Student: The target is a MORN repeat protein from Bacillota: MNYWAWGGKYVGRRSGDYLYSSDGNPLGVFYDDELYDFSGKYIGEIRNRNRIIVNKSHKNKRKSGRCKPCGKCGLSYCDYVGYAMLCGYEDFNLE

The starting binder is an 83-residue minibinder: QSFLNQQLEIEKDKAAQLEQFQKALQKYGGKDDAAIDAFLKAMDDYDAEGGKNRERFERRTQRILNRYERRVKRRRARAAASQ

Folding the sequences together gives this model.
């Protein structure tokens, strides 16, 4: 399944519980609809079927760290139109 | 490819309706999780049906917006009356 940021930028694809960038690099791990980096830091969540957004009230959430999986072949898609931002949220950023 | 063009139009339709809702949220200063969830569900349903019934999607989201505005106006009326 492919994911875009709330603002419309293509992020990457999910395989299993992991999210991979367009370059095939692992970006993080899903727990239900929440996304964490490999150190266990909350980095975003799904609020629409295929969009990732950051809930500001969740930024302090943590999980145990996990080992990165092996990378995959790259695959990229066109950006989408951005959605208007919701109060209490900010856009997903890979930096 | 025709699939990509169709999905791009669906995304534009969703973004346009969400913009109207966000303007109302900003205007009334309220965060209403139930209204937001209903709105996102309508967007998900429109996406899942392949964007086939845009008029129905627009009526559904307008109904959610109208309900939200009525709730906020009632809350403001009660707050004003209690001062």
């Amino acid at each position: 399944m492919n994911y875009w940021a709330w603002g419309g930028k293509y992020v990457g694809r999910r395989s299993g519980d992991y999210l991979y960038s367009s370059d095939g690099n692992p970006l993080g791990v899903f727990y239900d609809d929440e996304l964490y980096d490999f150190s266990g830091k909350y980095i975003g969540e799904i609020r629409n079927r295929n969009r990732i957004i950051v809930n500001k009230s969740h930024k302090n959430k943590r999980k145990s760290g996990r080992c990165k999986p092996c990378g995959k072949c790259g695959l990229s898609y066109c950006d989408y139109v951005g959605y208007a931002m919701l109060c209490g949220y900010e856009d997903f950023n890979l930096e | 490819q025709s699939f990509l063009n169709q999905q791009l139009e669906i995304e534009k339709d969703k973004a346009a309706q969400l913009e109207q809702f966000q303007k109302a949220l900003q205007k009334y200063g309220g965060k209403d999780d139930a209204a937001i969830d209903a709105f996102l569900k309508a967007m998900d349903d429109y996406d899942a049906e392949g964007g086939k019934n845009r008029e129905r999607f627009e009526r559904r989201t307008q109904r959610i917006l109208n309900r939200y505005e009525r709730r906020v106006k009632r809350r403001r009326a009660r707050a004003a009356a209690s001062q």

Where do they meet?

Tutor: Mostly on target loops, around W6, N48, R49 and the stretch from Y80 to Y89, with R47 and R51 contributed by strands. The binder presents its first two helices. Every structure and outcome here is a computational prediction, and none comes from an assay. Each round is compared with the reference, the best design so far.

Student: The first round makes the binder replacements A15L and E19K. What happens?

Tutor: In helix 1, A15 rests against the target's V81 and Y83, while E19 grazes its A84. The pair is expected to reduce affinity sharply, and no reliable bound arrangement emerges. Leucine may be too large for the alanine's space, though the charge reversal could also contribute.

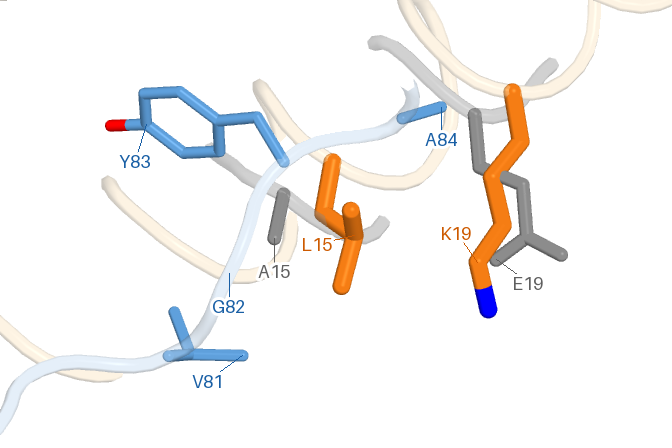
A15L and E19K near target V81, Y83 and A84, with old side chains gray, new ones orange and target residues blue. These views use one predicted model apiece and draw its polar contacts as dashes; the text follows the consensus of the predictions, so the two can differ.

Student: What about L18S, G50L and R76Q?

Tutor: Only L18 touches the target, at W6 and Y83; G50 is in a loop and R76 in helix 3. This variant underperforms badly in silico, with no dependable placement. Loop glycines often adopt backbone shapes that leucine tolerates poorly, so G50L is a suspect, but the three effects cannot be separated here.

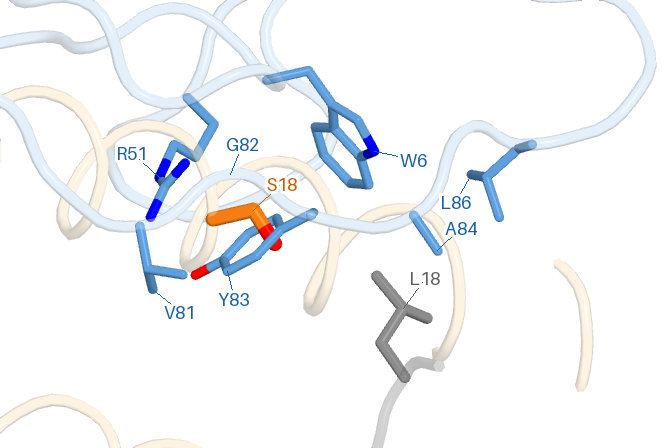
L18S, overlaid on the reference pose, near target W6, Y83 and A84.

Student: Next come K14L, L18M and A48G.

Tutor: Binder K14 lies against target Y83 and hydrogen-bonds to it, L18 meets W6 and Y83, and A48 in helix 2 skims target R49. The set is expected to reduce affinity. M18 reaches additionally to A84 and L86, but L14 loses the hydrogen bond and G48 has no lasting contact. The salt bridge to target R47 also moves from binder D37 to D44. The lost hydrogen bond, or a helix loosened by glycine, may outweigh the added packing.

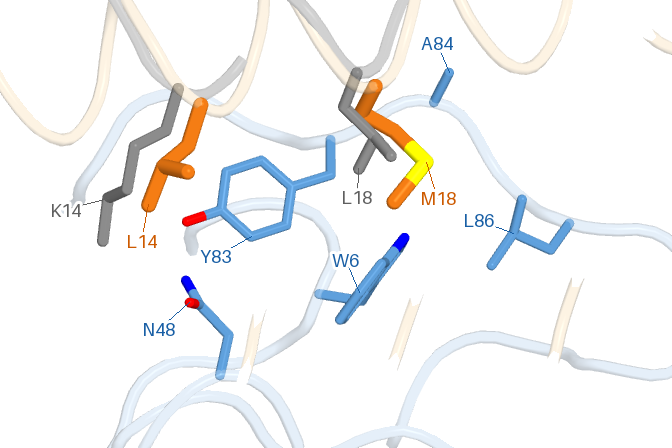
L18M and K14L near target W6, N48, Y83, A84 and L86.

Student: And I36E, L40F and D47E, all in helix 2?

Tutor: I36 leans on target L86, L40 on W6 and R47, and binder D47 just brushes R49. Together they underperform in silico. F40 meets W6, N48 and L86, and E47 only skims R49 and N50. E36 nearly loses L86, plausibly because a carboxylate is a poor partner for leucine.

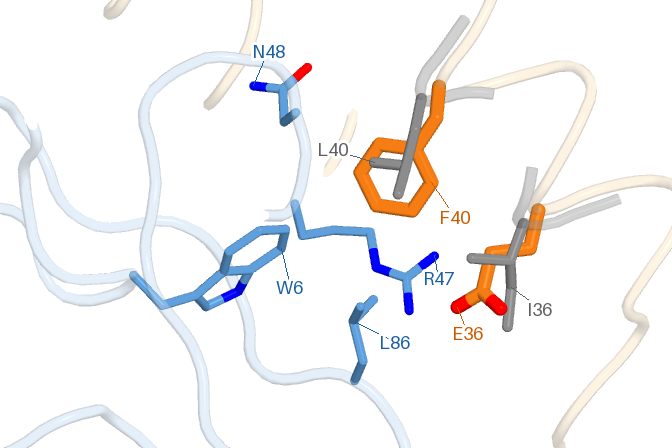
L40F and I36E near target W6, R47, N48 and L86.

Student: How do K12Y, L18M and Q22H fare?

Tutor: Binder K12 grazes target V81, L18 touches W6 and Y83, and Q22 sits against A84 while hydrogen-bonding to the M85 backbone. Predicted affinity is essentially unchanged, so the starting design remains the reference. Y12 stays marginal, M18 trades W6 for L86, and H22 reproduces the glutamine's contacts. Histidine can apparently fill the same polar role.

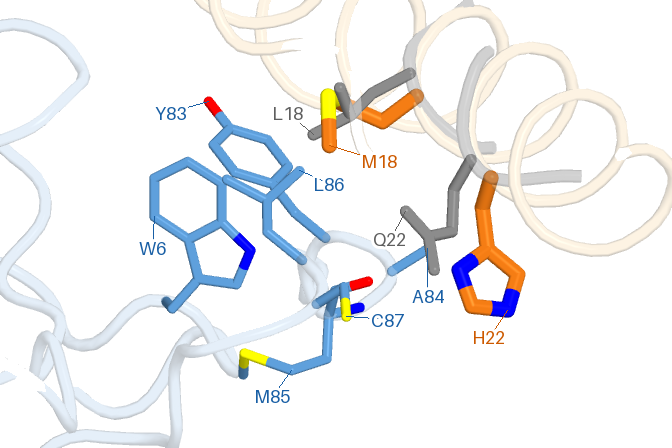
L18M and Q22H near target W6, Y83, A84, M85 and L86.

Student: Suppose we combine K14R, A15E and L40F.

Tutor: K14 bonds to target Y83, A15 nestles against V81 and Y83, and L40 covers W6 and R47. A large reduction in affinity is expected, and the complex has no trustworthy geometry. A15E may force a longer, charged side chain into a snug nonpolar spot, although it is not tested alone.

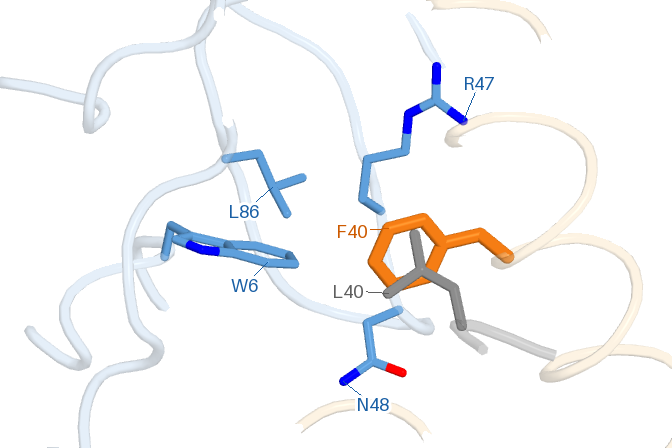
L40F near target W6, R47, N48 and L86.

Student: What of L18S and L40F together, with T61S?

Tutor: L18 and L40 share target W6, with L18 also on Y83 and L40 on R47; T61 in helix 3 has no lasting contact. The combination outperforms the reference in silico and takes its place. S18 keeps Y83 and hydrogen-bonds to the A84 backbone. F40 spans W6, R47, L86 and Y89, while S61 stays off the interface. Binder K14, Q22 and K31 gain contact with target N48, L86 and G88 respectively, though Q22 loses its bond to M85.

Both L18S and L40F appeared in losing variants, so context matters. Perhaps the smaller residue at 18 lets the ring settle into the hydrophobic patch, but no replacement can claim the gain alone.

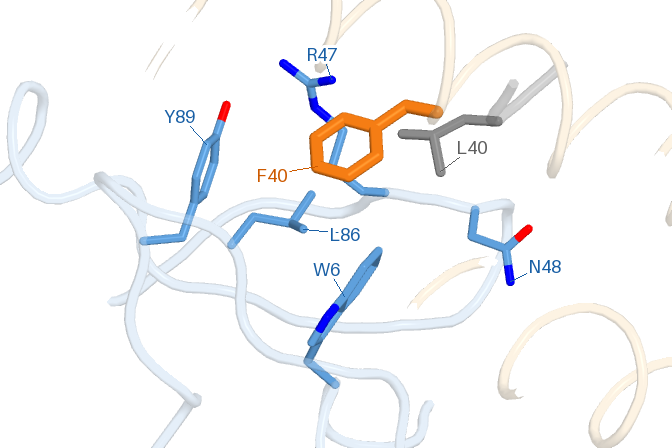
L40F near target W6, R47, N48, L86 and Y89.

Student: From that reference, what do S18G, F40Y and D44Q do?

Tutor: S18 and F40 hold the contacts just described, and binder D44 hydrogen-bonds to the backbone of target N48 and R49. The variant underperforms by a wide margin in silico, without a credible docked structure. Glycine removes the serine hydroxyl, tyrosine adds one in a largely nonpolar patch, and glutamine alters reach and charge. Any of these could be responsible.

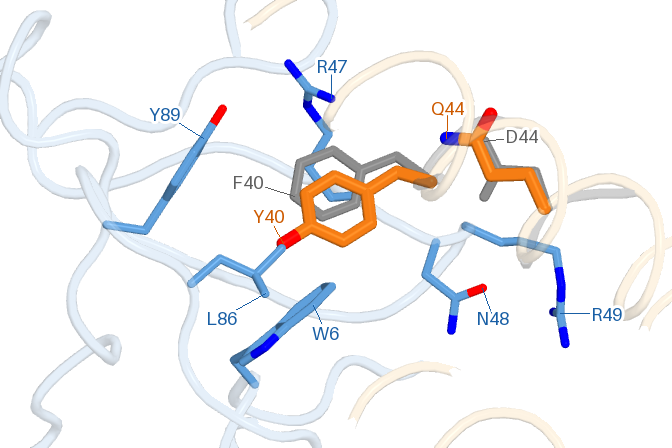
F40Y and D44Q, overlaid on the reference pose, near target W6, R47, N48, R49, L86 and Y89.

Student: And K12R, K14W and F40A?

Tutor: K12 is at the fringe of target V81, K14 now hydrogen-bonds to N48 and Y83, and F40 fills the patch beside W6. These replacements are expected to reduce affinity greatly, leaving the binding mode unresolved. Alanine probably leaves a hollow where the ring was, and tryptophan is unlikely to mimic lysine's flexible reach.

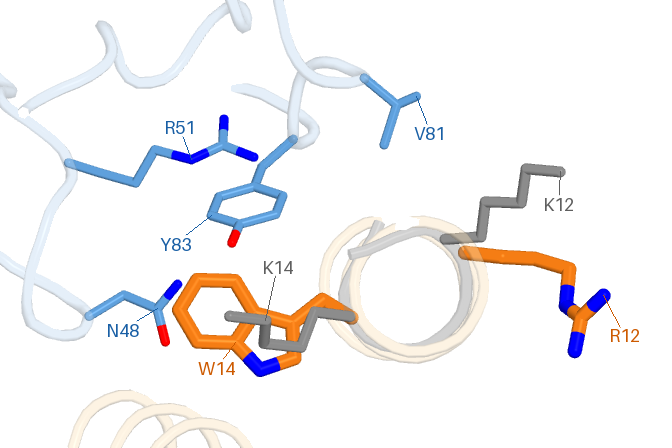
K14W and K12R, overlaid on the reference pose, near target N48, R51, V81 and Y83.

Student: What follows from E11N, I36V and D44S?

Tutor: Binder E11 forms a salt bridge with target R51, hydrogen-bonds to Y83 and lies along Y80. I36 touches L86 and Y89, and D44 bonds to the backbone at N48 and R49. In silico the variant underperforms severely and finds no reliable seat. All three side chains shorten and two acids disappear, which likely suits this arginine-rich edge poorly.

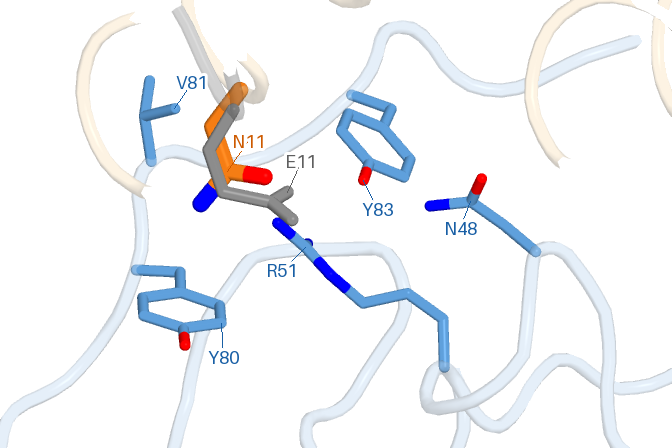
E11N, overlaid on the reference pose, near target R51, Y80 and Y83.

Student: Now F3P, N53D and R76Q.

Tutor: They sit early in helix 1, in a loop and in helix 3, and none has a steady target contact. The trio is expected to enhance affinity and becomes the reference, keeping the earlier accepted replacements. The new residues also stay off the target, so contacts do not explain the gain. An effect on the binder's fold or overall charge is possible.

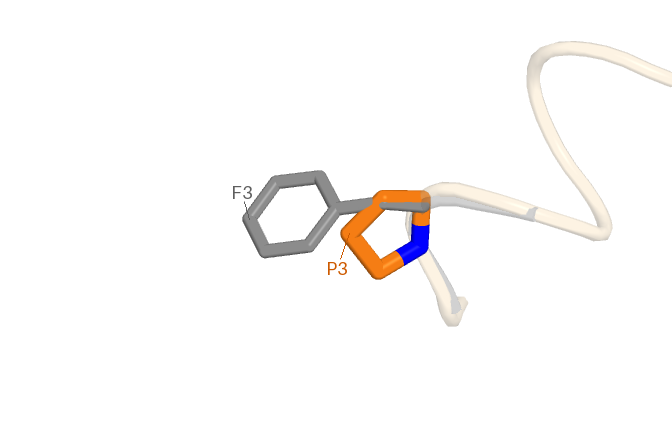
F3P, with no target residue close enough to be drawn.

Student: How about F40Y with D44Y?

Tutor: F40 contacts target W6, R47, L86 and Y89, and D44 bonds to the R49 backbone. Expected affinity is much reduced, and the binder cannot be placed with confidence. The new ring at 44 may crowd the target loop. Both variants with F40Y also change D44, so the blame cannot be divided.

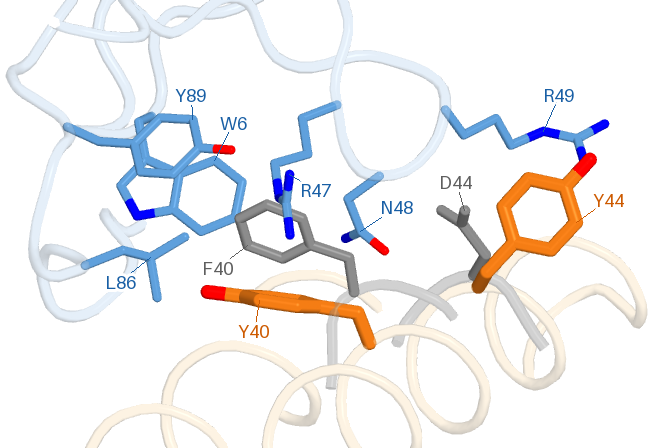
F40Y and D44Y near target W6, R47, N48, R49, L86 and Y89.

Student: Then L8W, E19D and Q22Y, along helix 1?

Tutor: L8 rests on target Y80, E19 on A84, and Q22 on A84 and L86. This set heavily underperforms in silico, yielding no convincing complex. Two large rings may keep the helix from lying close, and aspartate is less favorable in helices than glutamate. Since histidine was tolerated at 22, a ring as such is probably not the problem.

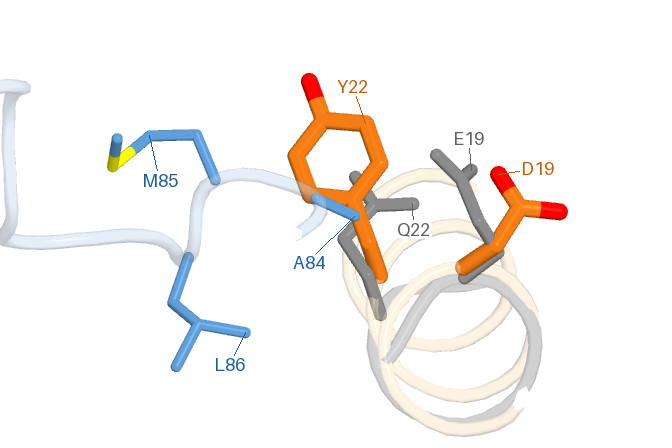
Q22Y and E19D near target A84, M85 and L86.

Student: What do L25E and D33K bring?

Tutor: Neither L25 in helix 1 nor D33 in helix 2 touches the target steadily. The pair outperforms in silico and is carried forward as the new reference. E25 lies against target L86 and C87 and hydrogen-bonds to the C87 backbone, while K33 stays clear. Binder S18 gains packing with A84, F21 meets L86, and Q22 regains its M85 bond. Meanwhile Q22 and I36 release L86, and K31 leaves G88. The added backbone bonds plausibly secure this loop, though D33K may help indirectly.

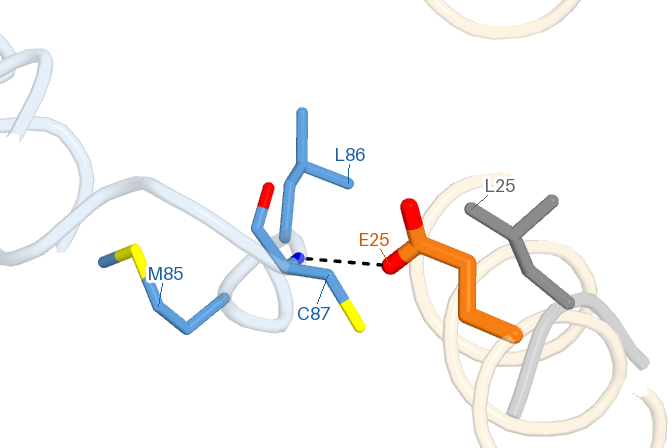
L25E near target M85, L86 and C87.

Student: And E19A with D47Y?

Tutor: E19 grazes target A84, and binder D47 now forms a salt bridge with target R49. The pair is expected to reduce affinity substantially. A19 still grazes A84, but Y47 has no lasting contact. Binder I36 and D37 engage target R47, while K14 loses its Y83 bond and N48 packing, and S18 its A84 packing. Losing the R49 bridge may let the interface shift.

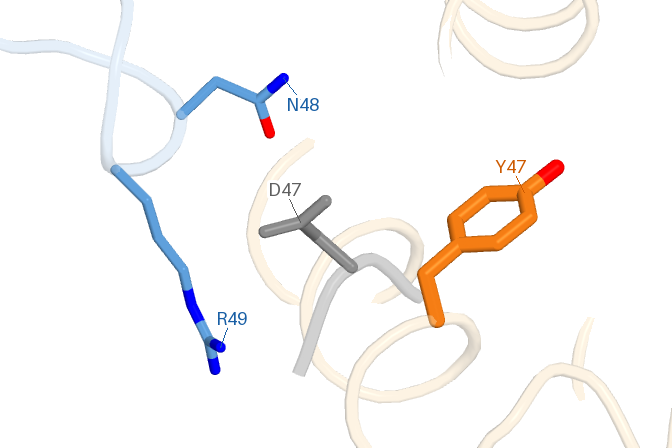
D47Y near target N48 and R49.

Student: What happens with A15L and A48L?

Tutor: A15 still sits against target V81 and Y83, and binder A48 has no steady contact. The variant underperforms drastically in silico, with no settled pose. Every variant enlarging A15 fares this way, which suggests a tight space, although each carries other replacements.

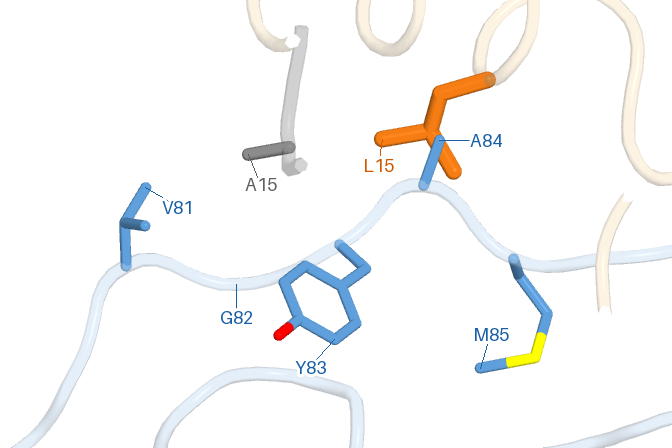
A15L, overlaid on the reference pose, near target V81, G82, Y83 and A84.

Student: Which design is best overall?

Tutor: The one carrying F3P, L18S, L25E, D33K, L40F, N53D, T61S and R76Q. It far outperforms the start in silico, with a confidently predicted interface: QSPLNQQLEIEKDKAAQSEQFQKAEQKYGGKDKAAIDAFFKAMDDYDAEGGKDRERFERRSQRILNRYERRVKRRQARAAASQ

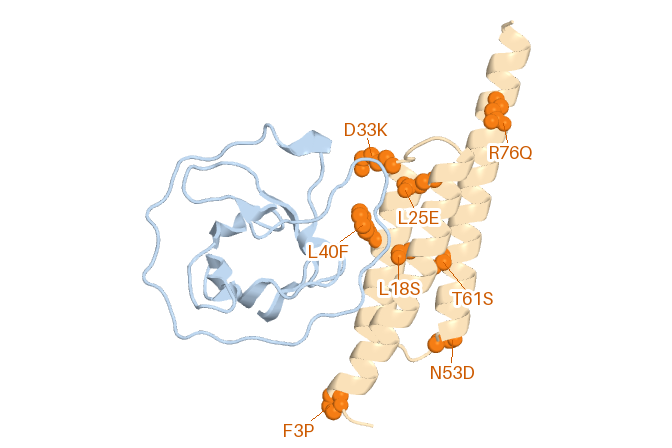
The final complex, with the target pale blue, the binder pale orange and side chains that differ from the start as orange spheres.

Student: So what does this target want from a binder?

Tutor: Around target Y80, V81 and Y83, the predictions favor leucine at binder position 8, a small alanine at 15, and long polar side chains on either face of Y83: E11, which also pairs with R51, and K14, which also bonds to N48. Along the target backbone from A84 to C87, they favor hydrogen-bonding partners, namely S18, Q22 and E25.

For the hydrophobic patch of target W6, L86 and Y89, they favor F40, accompanied by S18 and supported by F21, I36 and M43. Beside target N48 and R49, they favor aspartates at binder 44 and 47.

They disfavor variants that enlarge A15, strip the acids at 11, 44 or 47, remove K14's hydrogen bonding, put a charge at 36, swap F40 for alanine or tyrosine, or add bulky rings at 8 and 22 together. Because replacements always came in groups, these preferences for individual positions remain inferences.